The target was a bacterial magnesium transporter, possibly a single domain of it.

Target sequence: MINFKQKELCNELFNQLHLKYPELKLTNITQSPENPEDIWVHINYPEDEDLQIEIGEFSSDLATDILLNYGYSIMVLPE

Starting antibody Fv, numbered sequentially along each chain: VH: QVQLVQSGAEVKKPGASVKVSCKASGYIFIARSMHWVRQAPGQGLEWMGYIFPNNGYTKYNEKFRGKATMTSDTSASTAYMELSSLRSDDTAVYYCARRNYGDMAFGYWGQGTTVTVSS VL: DIVMTQSPSTLSASVGDRVTITCKASQDIWINLAWYQQKPGKAPKLLISDATTLQSGVPSRFSGSGSGTEFTLTISSLQPDDFATYFCQQSRRIPRTFGQGTKLEIK

Modelled complex:
Amino acid sequence: MINFKQKELCNELFNQLHLKYPELKLTNITQSPENPEDIWVHINYPEDEDLQIEIGEFSSDLATDILLNYGYSIMVLPE
Amino acid sequence: QVQLVQSGAEVKKPGASVKVSCKASGYIFIARSMHWVRQAPGQGLEWMGYIFPNNGYTKYNEKFRGKATMTSDTSASTAYMELSSLRSDDTAVYYCARRNYGDMAFGYWGQGTTVTVSS
Amino acid sequence: DIVMTQSPSTLSASVGDRVTITCKASQDIWINLAWYQQKPGKAPKLLISDATTLQSGVPSRFSGSGSGTEFTLTISSLQPDDFATYFCQQSRRIPRTFGQGTKLEIK
């Protein structure tokens, strides 16, 4: 189950991404089918985004902060 | 401490090739793209492209496609940029650069490698 | 490609002056703008990211402003160490592009 704090942190992570890339859309927040403790943040990159690797790298920085500060594992996935 | 240490200056003749290295330390090498930036004498900065060492993915500025080849050696934490078919207008300082933690700007730079192409 | 145009190309100023360097993007880049300082023979040094965010260890006399297509780097009271070339850079789209540079010279 995704708890309230996990959902809050996922939304905050997306907000930081959205500040730099307003075209990004948050499409879903789900649990990993392999490990329910791992949370996936699904982001749609509408038609024009070709910085996918760089955005992924930046989002990984944000996810690392969440892991270090709260112990929650979050991964950002393109859809 | 993040450090990017580049190979030394090179003097080459037209038609030759050169391979510049950038050895990284102080972070997880495969987790970060490595960018290359060129600066011709007395000129501004030009972004050349990057490599993502995790899977070898490369993205080139189209201006340098076919001229530059970016590779990496993950066991040595080293990125490489090879220039082929050198011409006098390839004379420049070449920098490796890495994104700052938590933003998109280049917070870390190698010291630069001067490549001089002369006959 | 997004063209970044800096003005002026060369700026002569005295210690203590307030100086302003402008960077104009050919397309909307939101806040995805960085400022770098470069001294002869040295790599560029990041001063400001995200248009306004001052980097650690950079003196507070440096400030950035702007969003969209127009951006400004301001040095409130010029010091001897500030005579250098300044570049803006956009990170909104590939290829990343730099302004042509502004050389700040002692008057």

Nothing was measured in a lab: every structure and outcome here was a computed prediction.

## Variant 1: two aromatic rings

Let's begin with heavy Y57→M + light W30→Y. The tyrosine rested against target I53, the tryptophan against target P22. Taken alone, this variant was predicted to bind less tightly than the starting design, which remained the running best. No reliable pose emerged, so contacts could not explain the drop.

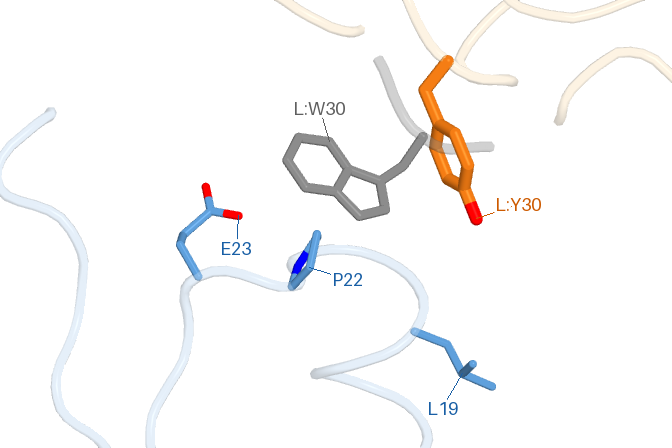
Light W30→Y near target L19, P22 and E23, with the old side chain gray, the new one orange and target residues blue. Dashes in these pictures mark polar contacts in a single prediction; some don't hold up in repeat predictions, and the text doesn't count them.

## Variant 2: two charged residues

Next came heavy R32→Y + heavy D103→S. The arginine lay against target E57 and salt-bridged target D61, while the aspartate only grazed target K20 and F58. The pair seemed to leave predicted affinity intact and was not kept. The tyrosine hydrogen-bonded to target D61, perhaps compensating for the lost bridge, and the serine still brushed target K20.

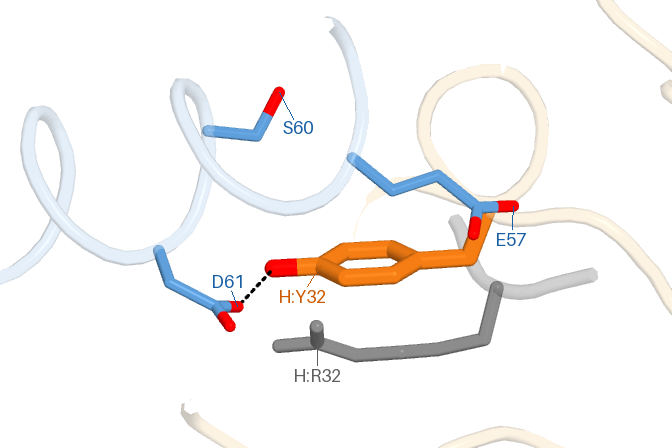
Heavy R32→Y beside target E57, S60 and D61.

## Variant 3: around target D61

Heavy R32→I + heavy Y101→Q replaced that same arginine, along with a CDR-H3 tyrosine that leaned on target D61 and D65, hydrogen-bonding to the former's backbone and the latter's side chain. With these edits in place, the modelled binder engaged the target worse than the running best did. The isoleucine merely skimmed target E57, and the glutamine target D61. Losing polar bonds to this acidic helix was the likely cost.

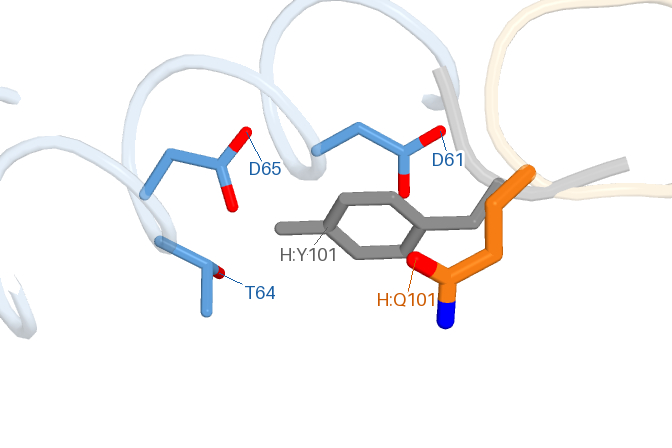
Heavy Y101→Q with target D61, T64 and D65.

## Variant 4: salt-bridging residues

In heavy R99→P + light D50→S, the outgoing arginine bridged target E57 and D61 and bonded to the former's backbone, while the aspartate paired with target K20. In the model, these edits appeared to leave the binder far worse at binding. The pose was uncertain, but lost charge pairs, or a proline distorting CDR-H3, could have been responsible.

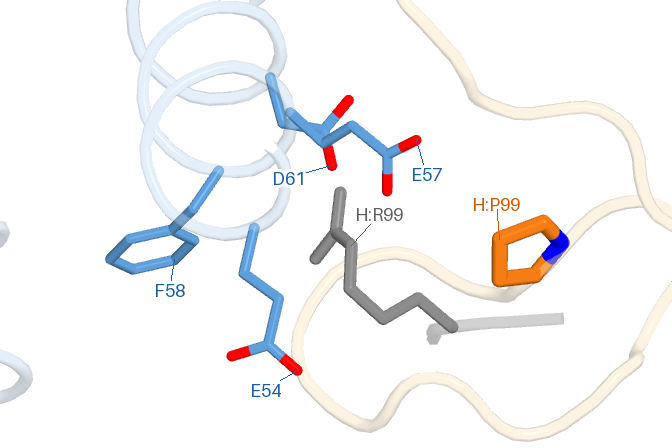
Heavy R99→P among target E54, E57, F58 and D61.

## Variant 5: a ring and a glycine

Now consider heavy F52→L + heavy G102→D. The phenylalanine sat against target I53, and the glycine's backbone hydrogen-bonded to target D61. Following these edits, the binder was predicted to bind much more weakly. It could not be placed with confidence, though the new carboxylate might have repelled target D61.

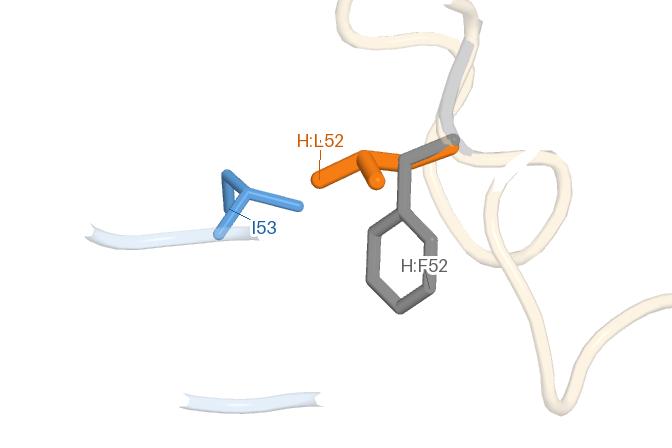
Heavy F52→L near target I53, with the variant laid onto the earlier design's pose.

## Variant 6: within CDR-H3

Heavy Y101→R + heavy M104→L changed the tyrosine on target D61 and D65 and a methionine lying against target E54 and F58. Applied to the running best, the pair favored predicted binding and was carried forward.

The arginine kept the bond to target D61's backbone and salt-bridged target D65, while the leucine nestled against target K20, Y21 and E54. Heavy R99 traded its bridge with target D61 for one with E54, and light W30 bonded to target L19's backbone. Better charge matching plausibly helped, though neither edit was tested alone.

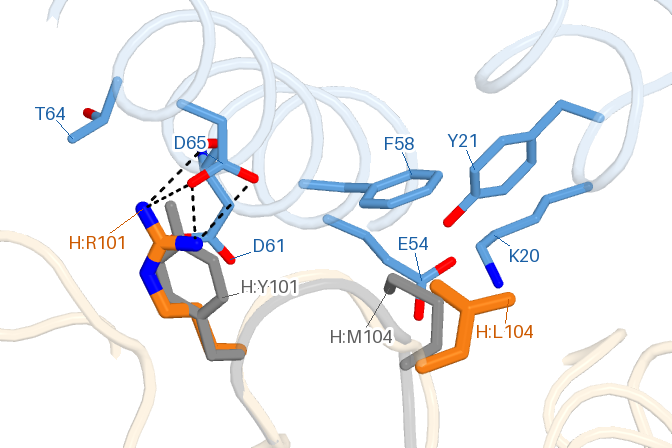
Heavy Y101→R + heavy M104→L with target K20, Y21, E54, F58, D61, T64 and D65.

## Variant 7: two light-chain loops

Light W30→L + light R96→K replaced the tryptophan on target L19 and P22 and an arginine bridging target E54. This variant, the prediction suggested, might well bind more tightly than the running best, and it took over that role. The leucine still touched target P22 but lost the backbone bond, the lysine preserved the bridge, and heavy N55 gained a hydrogen bond to target E49. These exchanges did not clearly explain the gain.

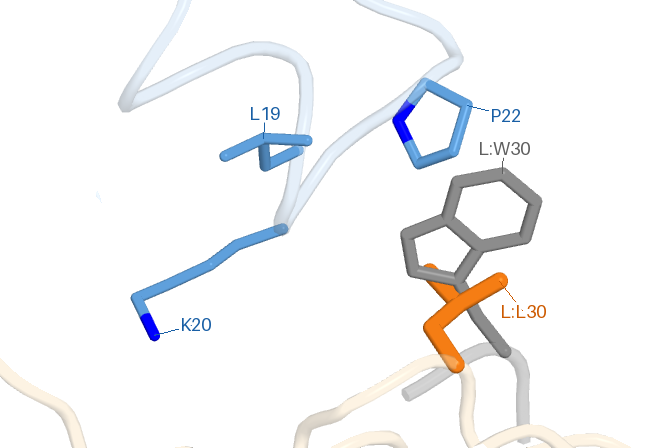
Light W30→L beside target L19, K20 and P22.

## Variant 8: a tyrosine and an arginine

Then came heavy Y50→D + heavy R99→S. The tyrosine lay on target D50 and I53, hydrogen-bonding to the former, and the arginine now bridged target E54 and E57. The pair seemed to diminish computed affinity sharply. Neither replacement held a lasting contact, and heavy K59 lost its bridge to target D50. Adding negative charge while removing positive charge probably suited this acidic surface poorly.

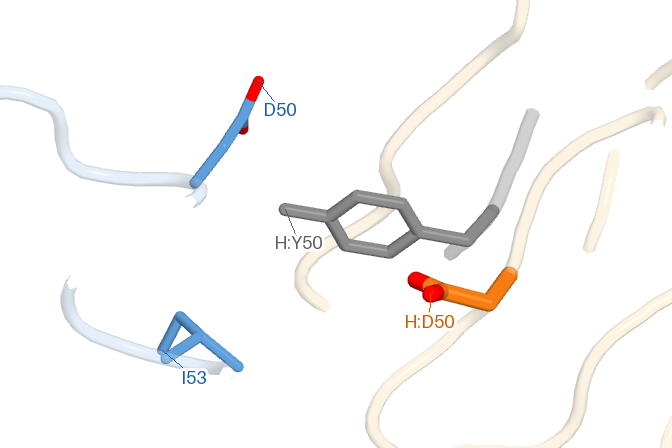
Heavy Y50→D near target D50 and I53.

## Variant 9: one edit in CDR-H2

Heavy F52→N, on its own, replaced the ring resting on target I53. With it in place, the target was engaged better in the model, and this became the running best.

The asparagine only brushed target S60, but the pose shifted. Heavy I28 reached target L68 and heavy R32 gained a bridge to target D65, while heavy S33 and Y50 lost hydrogen bonds to target E57 and D50, respectively. The benefit likely came from reseating the whole binder.

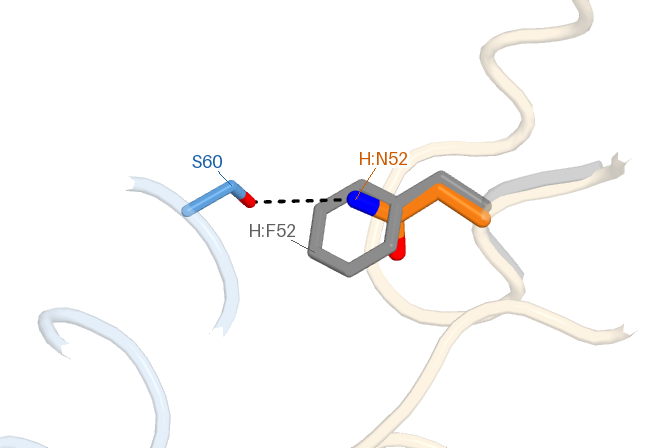
Heavy F52→N near target S60, with the old binder laid onto the new pose.

## Variant 10: three new rings

Heavy A31→Y + light N32→Y + light I94→H followed. The alanine grazed target D61, T64 and L68, and the asparagine bonded to target K20's backbone. The isoleucine fitted against target D50, I53 and E54, with a backbone-to-backbone bond to the first. In the model, the trio appeared to leave the binder far worse at binding. Crowding by the rings was one possibility, but no trustworthy pose was available to check.

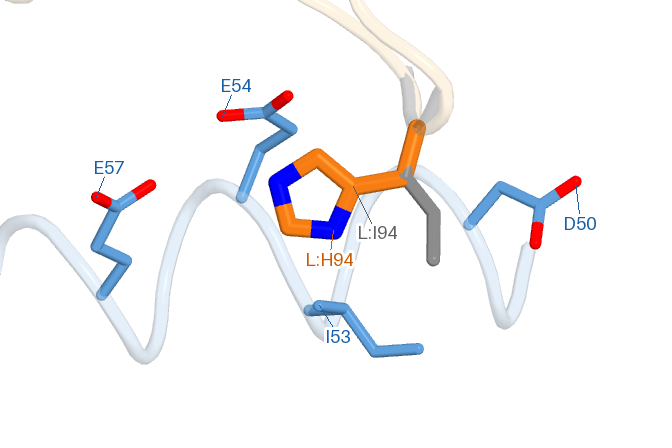
Light I94→H with target D50, I53, E54 and E57, the variant laid onto the earlier design's pose.

## Variant 11: a leucine and a serine

Light L30→M + light S91→T changed the leucine on target P22 and a serine skimming target Y21 and E54. Following these edits, the binder was expected to bind about as strongly as before, so the running best stood. Both replacements kept their predecessors' contacts, and gains and losses elsewhere may have cancelled out.

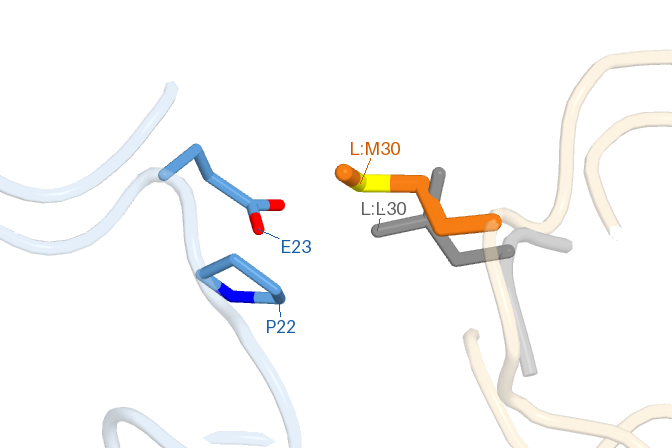
Light L30→M beside target P22 and E23.

## Variant 12: position 32 in each chain

Heavy R32→H + light N32→G replaced the arginine bridging target D61 and D65 and the asparagine holding target K20's backbone. Applied to the running best, the pair strongly disfavored predicted binding. The histidine scarcely reached target E57 and D61, the glycine made no stable contact, and the pose moved, taking heavy I28 off target L68. The binder had probably lost anchors on two separate patches.

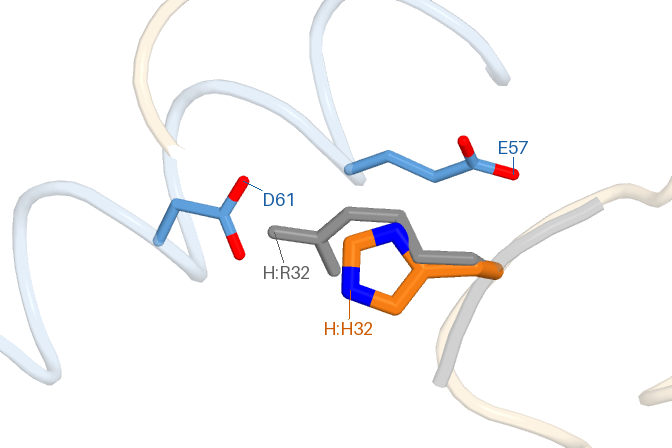
Heavy R32→H near target E57 and D61, with the old binder laid onto the new pose.

## Variant 13: lysines and a tryptophan

Next was heavy R99→K + light L30→W + light R93→K. The heavy arginine touched target E57 and F58 and bridged E57 and D61, while the leucine sat on target P22. The light arginine lay along target D48, D50 and L51, bridging the first. This variant was predicted to bind more tightly than the running best and replaced it.

Both lysines kept those bridges, although light K96 lost one to target E57. The returning tryptophan covered target K20 and P22 and bonded to L19's backbone. That may have helped in this pose, but variant 7 had improved while removing it, so the credit stayed uncertain.

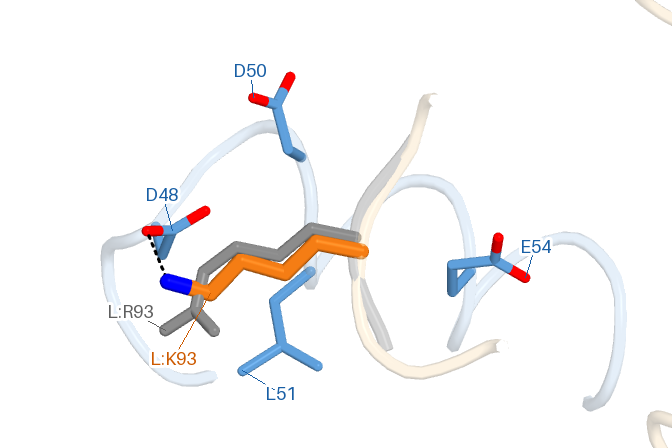
Light R93→K with target D48, D50, L51 and E54.

## Variant 14: a histidine and a lysine

In heavy H35→N + heavy K59→Y, the histidine had hydrogen-bonded to target E57 and the lysine had leaned on target I53. The edits seemed to leave modelled affinity intact and were set aside. The tyrosine still met target I53. The asparagine held no consistent contact, but heavy S33 picked up a bond to target E57, perhaps making up the difference.

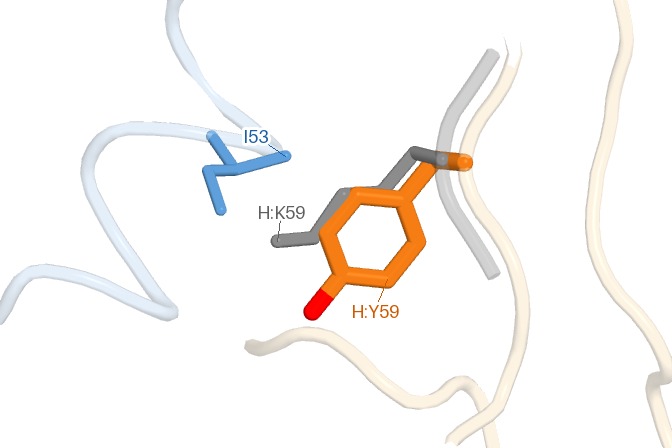
Heavy K59→Y beside target I53.

## Variant 15: around target F58

Heavy D103→W + heavy L104→S + light S91→V replaced a leucine seated on target K20 and F58, an aspartate grazing the same pair, and the serine near target Y21 and E54. With these in place, predicted engagement was far worse than for the running best. All three replacements made only glancing contact, and light K93 and I94 lost packing against target D48 and E54, respectively. Losing the leucine's hydrophobic contact was a plausible cause, though never isolated.

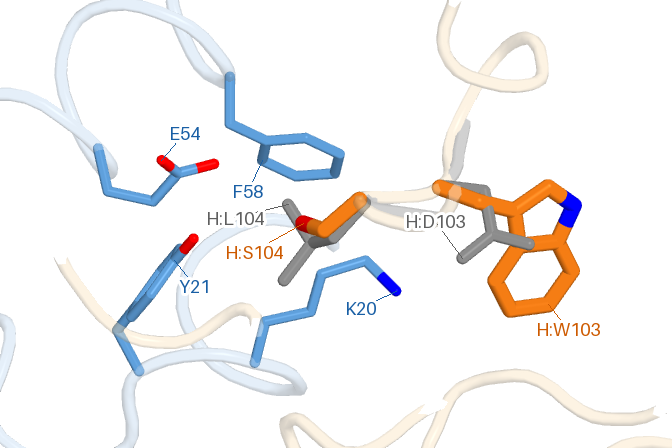
Heavy D103→W + heavy L104→S with target K20, Y21, E54 and F58.

## What this target wanted

The overall best was variant 13, predicted to bind far better than the start. It carried heavy F52→N + heavy R99→K + heavy Y101→R + heavy M104→L + light R93→K + light R96→K.

Final sequence: VH: QVQLVQSGAEVKKPGASVKVSCKASGYIFIARSMHWVRQAPGQGLEWMGYINPNNGYTKYNEKFRGKATMTSDTSASTAYMELSSLRSDDTAVYYCARKNRGDLAFGYWGQGTTVTVSS VL: DIVMTQSPSTLSASVGDRVTITCKASQDIWINLAWYQQKPGKAPKLLISDATTLQSGVPSRFSGSGSGTEFTLTISSLQPDDFATYFCQQSRKIPKTFGQGTKLEIK

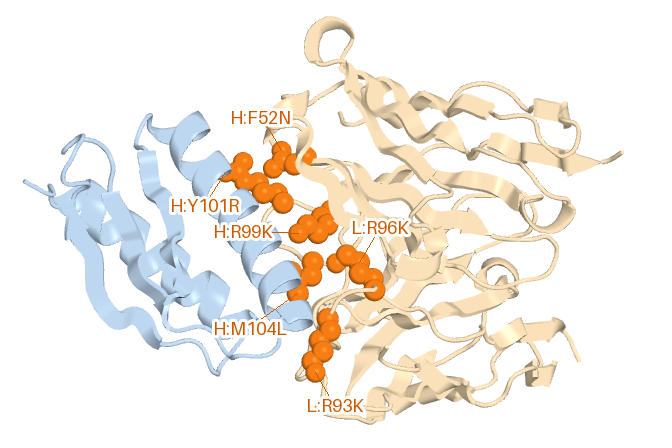
The whole final complex, with the target pale blue, the binder pale orange and side chains differing from the start as orange spheres.

Above all, the predictions favored positive side chains facing the target's acids. Heavy R32, K99 and R101 together bridged target E57, D61 and D65, while light R92, K93 and K96 paired with target E23, D48 and E54, respectively. Light D50 supplied the opposite charge for target K20.

The favored design also had hydrophobic contacts: heavy L104 on target K20 and F58, light I94 on target I53, and a large nonpolar residue at light 30 on target P22. Light N32 held the target's backbone, and at heavy 52 a small polar asparagine beat phenylalanine.

The warnings all came from combined edits. With that caveat, the predictions favored keeping heavy 99 positive and heavy 32 able to bond with target D61. They argued against acids at heavy 50 or 102, a small polar residue at heavy 104, and new rings at heavy 31, light 32 and light 94 together.